User: The target is nitroreductase from Actinomycetota.

Target sequence: MKKTAETSTPLLTELAERWSPRAYDNTYELSKAELTAVLEAGRWAPSANNLQPWRFSVVTRGEELHTAIIEQAMSGFNAAWVPNASHIIFISVPAVNQDGNPYPIAWFDAGLAAQNMMVQAQALGLSTHPISGYNHEVVTKLLGLEQDRNSIAAVVLGKQGDMSGLPVPAQEREVAPRTRLSLDEIVLHGLN

Starting minibinder: NEEKKKKFEEIKKEIKEIEERLKKGGKDPKEIKELKNLVVELYFLFFEDDDVEEIAKLFYKLFNANPDKEDYVEKVLDIVEDILDYFEGLL

Model: All structures and binding outcomes here are computed predictions, untested by experiment.

User: Can you tell me whether phenylalanine in place of Asn64, in binder helix 3, damages the interface?

Model: Asn64 has no assignable contacts, since the starting binder cannot be placed reliably. The mutation likely benefits binding, and this mutant becomes the parent sequence. Phe64 rests against target Ala80, Pro83 and Asn84, probably supplying a nonpolar anchor.

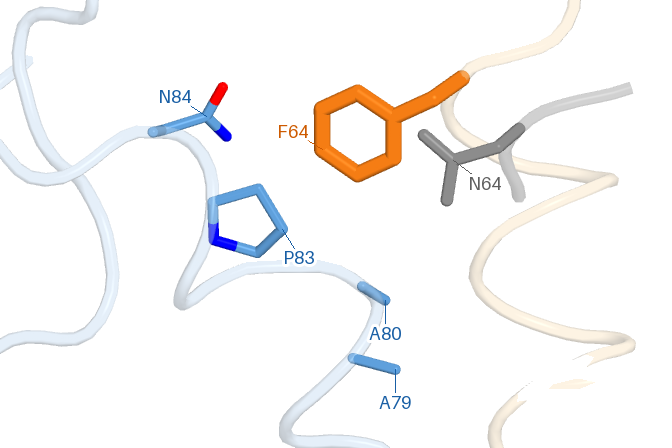
Phenylalanine (orange) replaces binder Asn64 (gray) beside target Ala80, Pro83 and Asn84 (blue). The close-ups each come from a single predicted structure, whose polar contacts are dashed; the text counts only contacts that most of the models share.

User: What do glycine in place of Lys36, alanine in place of Phe44 and leucine in place of Phe64 do to binding?

Model: In helix 2, Lys36 grazes target Pro167, and Phe44 meets target Phe77, Pro169 and Arg173; Phe64 sits as just described. Predicted binding weakens sharply, so the parent stays. Losing aromatic surface may be responsible.

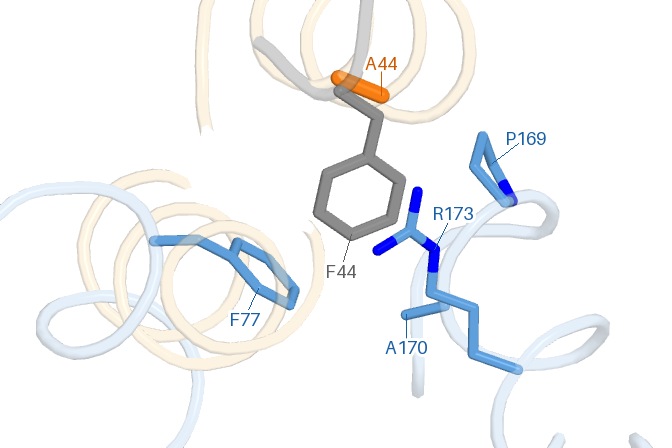
Alanine replaces binder Phe44, overlaid near target Phe77, Pro169 and Arg173.

User: Sort this mutant as stronger, weaker or unchanged: leucine in place of Val40, valine of Glu41, histidine of Asp49 and glutamate of Asp51.

Model: Val40 contacts target Phe77, Pro167 and Pro169, the last also brushed by Glu41. In the loop, Asp49 lacks a steady partner and Asp51 meets target Gly133. Much weaker, by prediction; the parent stays. Leucine may crowd its site, though no mutation is isolated.

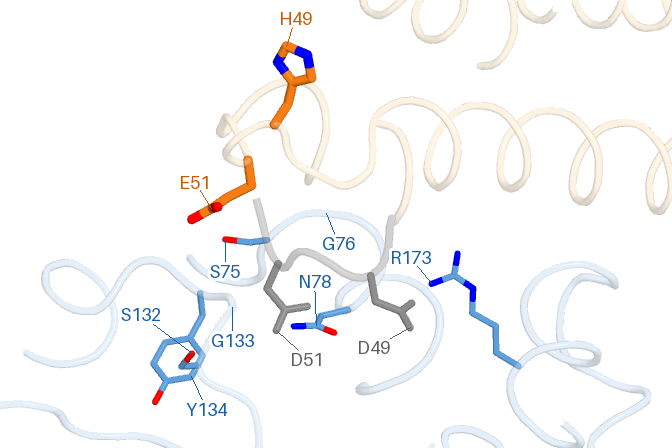
Glutamate replaces binder Asp51 and histidine Asp49, overlaid near target Gly133 and Arg173.

User: Could isoleucine in place of Glu53 cost the binder some grip?

Model: This loop glutamate hydrogen-bonds to target Asn135. Yes, the modelled grip loosens, and the mutation is dropped. Placement becomes uncertain, perhaps because isoleucine's side chain cannot hydrogen-bond.

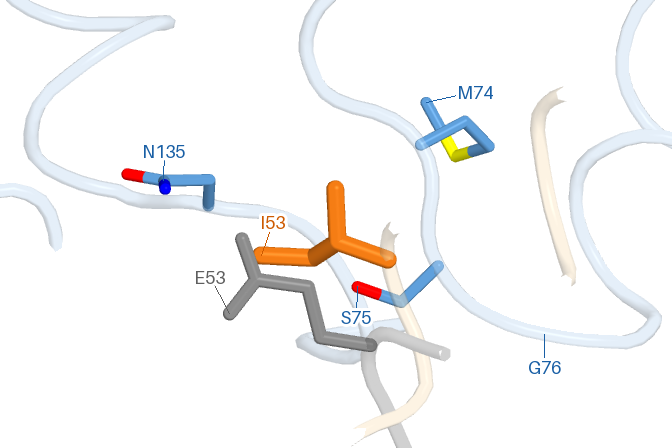
Isoleucine replaces binder Glu53 near target Ser75 and Asn135.

User: Does lysine in place of Phe59 damage the interface?

Model: Phe59, in helix 3, lies against target Gly76 and Phe77. Yes, predicted binding suffers greatly, so Phe59 stays. Lysine probably brings a charge into a nonpolar contact.

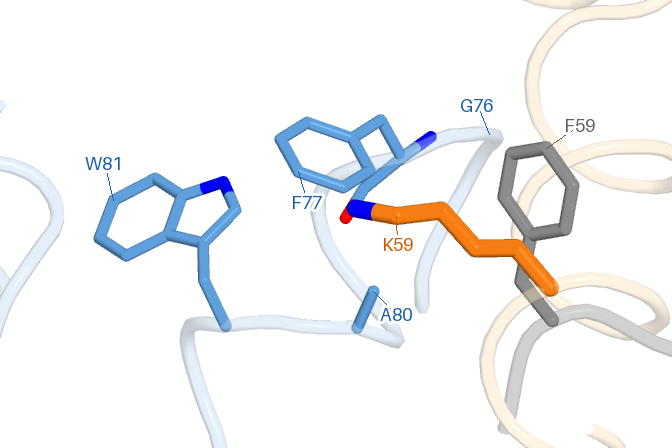
Lysine replaces binder Phe59, overlaid near target Gly76 and Phe77.

User: What happens with leucine in place of Asp49, aspartate of Glu54 and leucine of Phe63?

Model: Neither loop residue has a steady partner, while Phe63 in helix 3 spans target Ala80 and Pro167. Computed binding weakens sharply; the parent stays. Leucine may not bridge that gap, although the loop mutations could contribute.

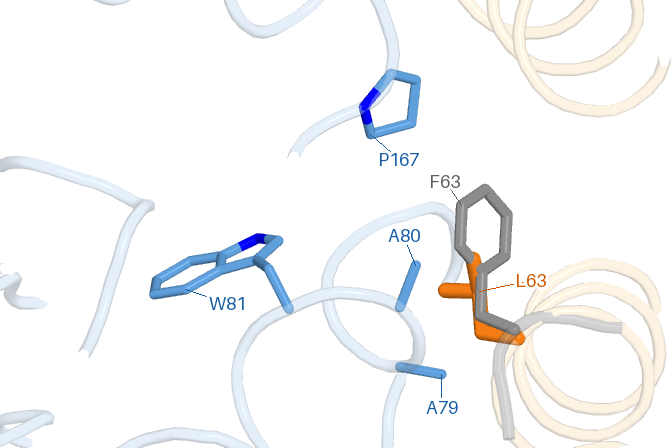
Leucine replaces binder Phe63, overlaid near target Ala80 and Pro167.

User: Stronger, weaker or unchanged: valine in place of Ile55?

Model: This loop residue makes no lasting target contact. The mutant is predicted stronger and becomes the parent sequence. Val55 brushes target Gly76, which binder Ala56 no longer lies against. The smaller side chain may let the loop settle differently.

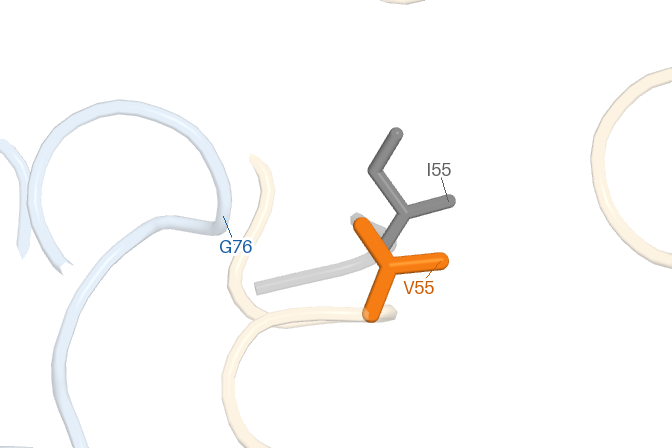
Valine replaces binder Ile55 near target Gly76.

User: Could phenylalanine in place of Val40, valine of Glu41, leucine of Tyr43 and tyrosine of Asp49 cost some grip?

Model: Val40 and Glu41 have their earlier contacts, Asp49 still has no steady one, and Tyr43 in helix 2 covers target Gly76 and Phe77. Yes, the predicted grip loosens greatly; the parent stays. Crowding at position 40 and loss of Tyr43's ring are both plausible causes.

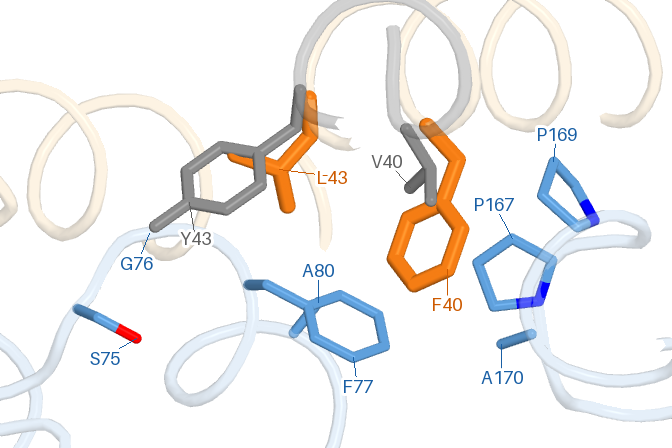
Phenylalanine replaces binder Val40 and leucine Tyr43, overlaid near target Gly76, Phe77 and Pro169.

User: Do glutamate in place of Asp51, glycine of Ala56 and leucine of Ile83 damage the interface?

Model: Asp51 touches target Gly133, Ala56 in helix 3 touches target Met74, and Ile83 in helix 4 has no steady partner. No, predicted binding benefits greatly, and all three enter the parent sequence. Glu51 hydrogen-bonds to the target's Gly133 backbone, Gly56 skims target Met74, Ser75, Gly76 and Ala79, and Leu83 remains unengaged. Glutamate's reach and glycine's closer fit may both help.

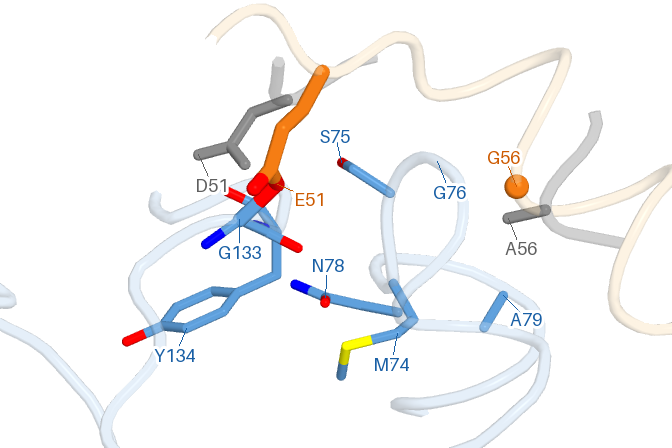
Glutamate replaces binder Asp51 and glycine Ala56 near target Met74, Gly76 and Gly133.

User: What do alanine in place of Glu51, valine of Phe59, alanine of Tyr60 and aspartate of Phe63 do?

Model: Tyr60 in helix 3 contacts target Ile70, Glu71 and Pro83; the others sit as described. Expected binding weakens sharply, and the parent stays. Removing a hydrogen bond and three rings probably strips away much of the interface.

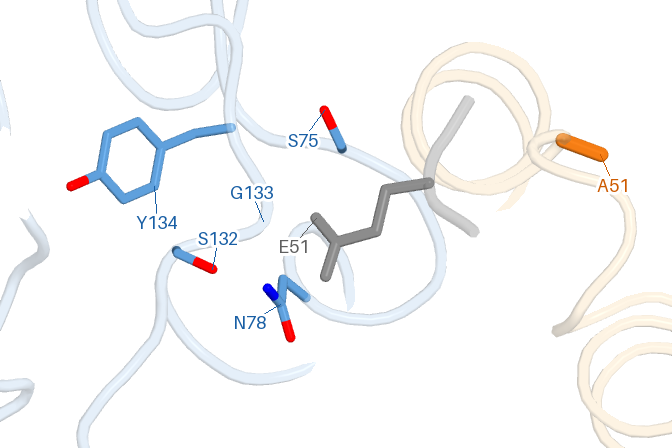
Alanine replaces binder Glu51, overlaid near target Ser132 and Gly133.

User: Stronger, weaker or unchanged: glutamate in place of Gly25?

Model: Gly25, in helix 1, has no lasting target contact. Weaker, by prediction, so the parent stays. Glu25 finds no partner either, though binder Asp49 gains a salt bridge to target Arg22 and binder Glu53 settles against target Asn135. These contacts do not explain the decline.

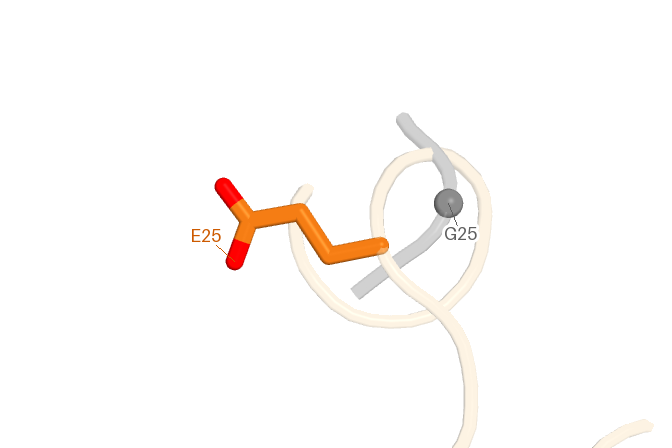
Glutamate replaces binder Gly25, with no target residue nearby.

User: Could arginine in place of Glu51, leucine of both Glu53 and Tyr60, and glutamine of Phe64 cost some grip?

Model: Glu51 bonds to target Gly133, Glu53 grazes target Ser75 and Asn135, and both rings meet target Pro83. Yes, the modelled grip loosens greatly; the parent stays. Lost aromatic packing and altered loop charge may each matter.

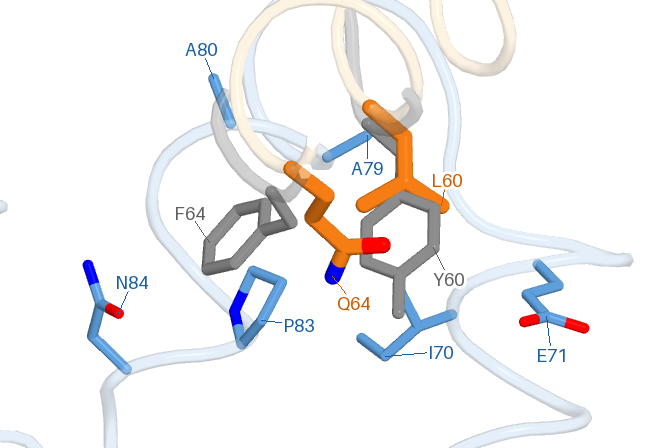
Leucine replaces binder Tyr60 and glutamine Phe64 near target Ile70, Ala80 and Pro83.

User: Do leucine in place of Val40, lysine of Glu51, aspartate of Glu53 and serine of Phe63 harm the interface?

Model: Val40 and Phe63 share target Pro167, and the glutamates sit as before. Yes, predicted binding suffers badly, and none is kept. Serine's small size and lysine's reversed charge are possible reasons.

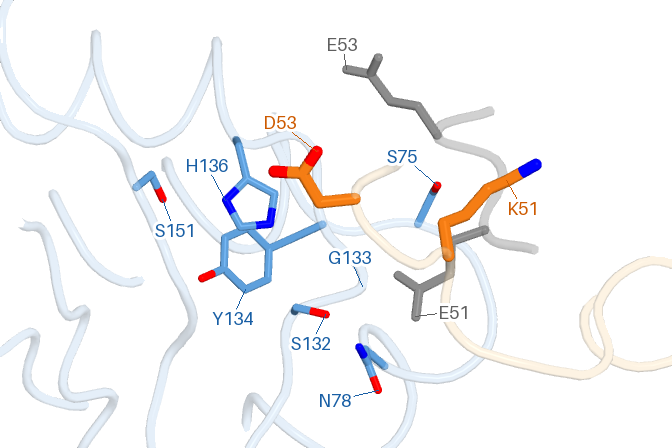
Lysine replaces binder Glu51 and aspartate Glu53 near target Ser75 and Gly133.

User: What do histidine in place of Phe44, arginine of Glu51 and tyrosine of Lys57 do to binding?

Model: Phe44 contacts target Phe77, Pro169, Ala170 and Arg173, Glu51 bonds to target Gly133, and Lys57 in helix 3 brushes target Glu71. Computed binding weakens greatly; the parent stays. A more polar ring or a positive loop residue may fit poorly.

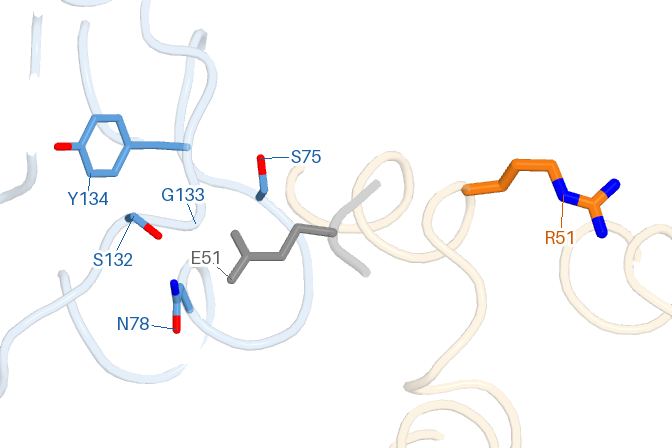
Arginine replaces binder Glu51, overlaid near target Asn78 and Gly133.

User: Stronger, weaker or unchanged: glutamate in place of Gly25, asparagine of Glu53, and aspartate of both Glu31 and Lys75?

Model: Glu53 lightly touches target Ser75 and Asn135; the others, in helices 1, 2 and 4, lack steady partners. Stronger, by prediction, and this becomes the parent sequence. Asn53 hydrogen-bonds through its backbone to target Ser75 and also bonds to the target's Gly76 backbone. Binder Asp50 gains a hydrogen bond to target Asn78 and contact with target Ile131, while binder Asp49 pairs with target Arg22. That salt bridge also appears with Glu25 alone, so the new hydrogen bonds seem the likelier explanation, though no single mutation can take credit.

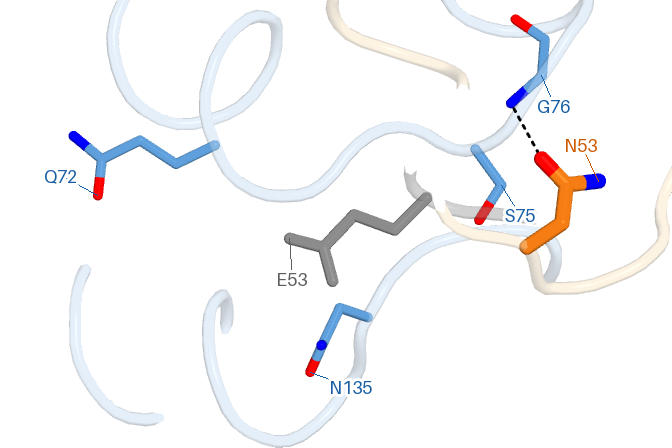
Asparagine replaces binder Glu53 near target Ser75, Gly76 and Asn135.

User: Could lysine in place of Glu14 cost some grip?

Model: Glu14, in helix 1, has no steady target partner. No, the predicted grip stays about the same, and the parent is retained. Lys14 is equally unengaged, which probably makes the charge reversal tolerable.

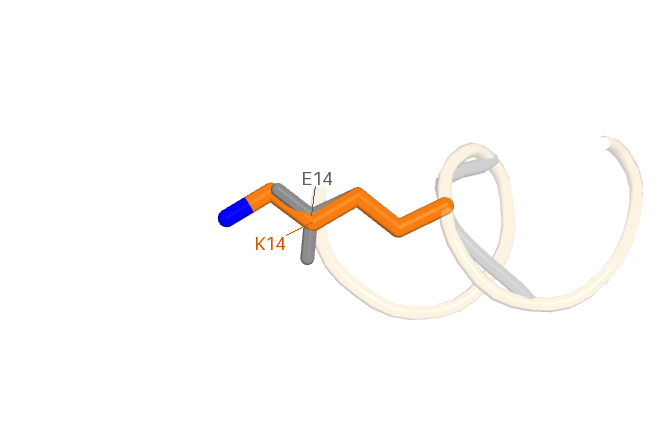
Lysine replaces binder Glu14, with no target residue nearby.

User: Does valine in place of Ile79 damage the interface?

Model: Ile79, in helix 4, lies outside the interface. No, binding is expected to hold, and the parent stays. Val79 also makes no lasting target contact, so the trim probably matters little.

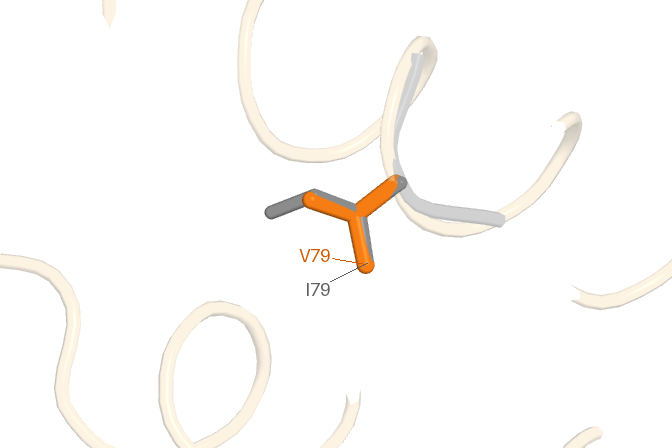
Valine replaces binder Ile79, with no target residue nearby.

User: Which design is best overall, and what does this target want?

Model: The best carries Glu25, Asp31, Glu51, Asn53, Val55, Gly56, Phe64, Asp75 and Leu83. Its interface is confidently modelled, with predicted binding far better than at the start.

Final sequence: NEEKKKKFEEIKKEIKEIEERLKKEGKDPKDIKELKNLVVELYFLFFEDDEVNEVGKLFYKLFFANPDKEDYVEDVLDIVEDLLDYFEGLL

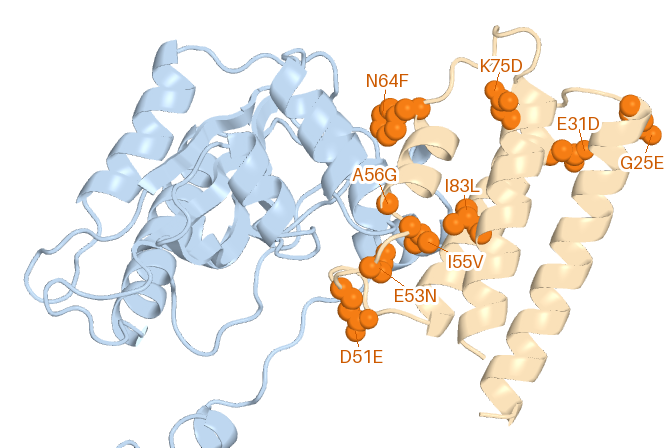
The final complex shows the target in pale blue and the binder in pale orange, with mutated side chains as orange spheres.

The predictions favor an aromatic face on binder helices 2 and 3: Tyr43, Phe44 and Phe59 around target Phe77, Phe63 between target Ala80 and Pro167, and Tyr60 and Phe64 around target Pro83. Only Phe59 and Phe64 have support from single mutations. Alongside them, compact Val40 meets target Pro167 and Pro169, and binder Asn37 hydrogen-bonds to the target's Val168 backbone.

They also favor a largely polar, acidic binder loop. Asp49 pairs with target Arg22 and Arg173, Asp50 bonds to target Asn78, Ser132 and Gly133, and Asn53 to target Ser75 and Gly76. Binder Val52 rests on target Gly133 and Tyr134, with small residues following at binder positions 55 and 56.

The predictions disfavor lysine at binder position 59 and isoleucine at 53. Less certainly, since these mutations come only in combinations, they argue against enlarging Val40, putting a positive charge at 51, or replacing the other interface rings with smaller or more polar side chains.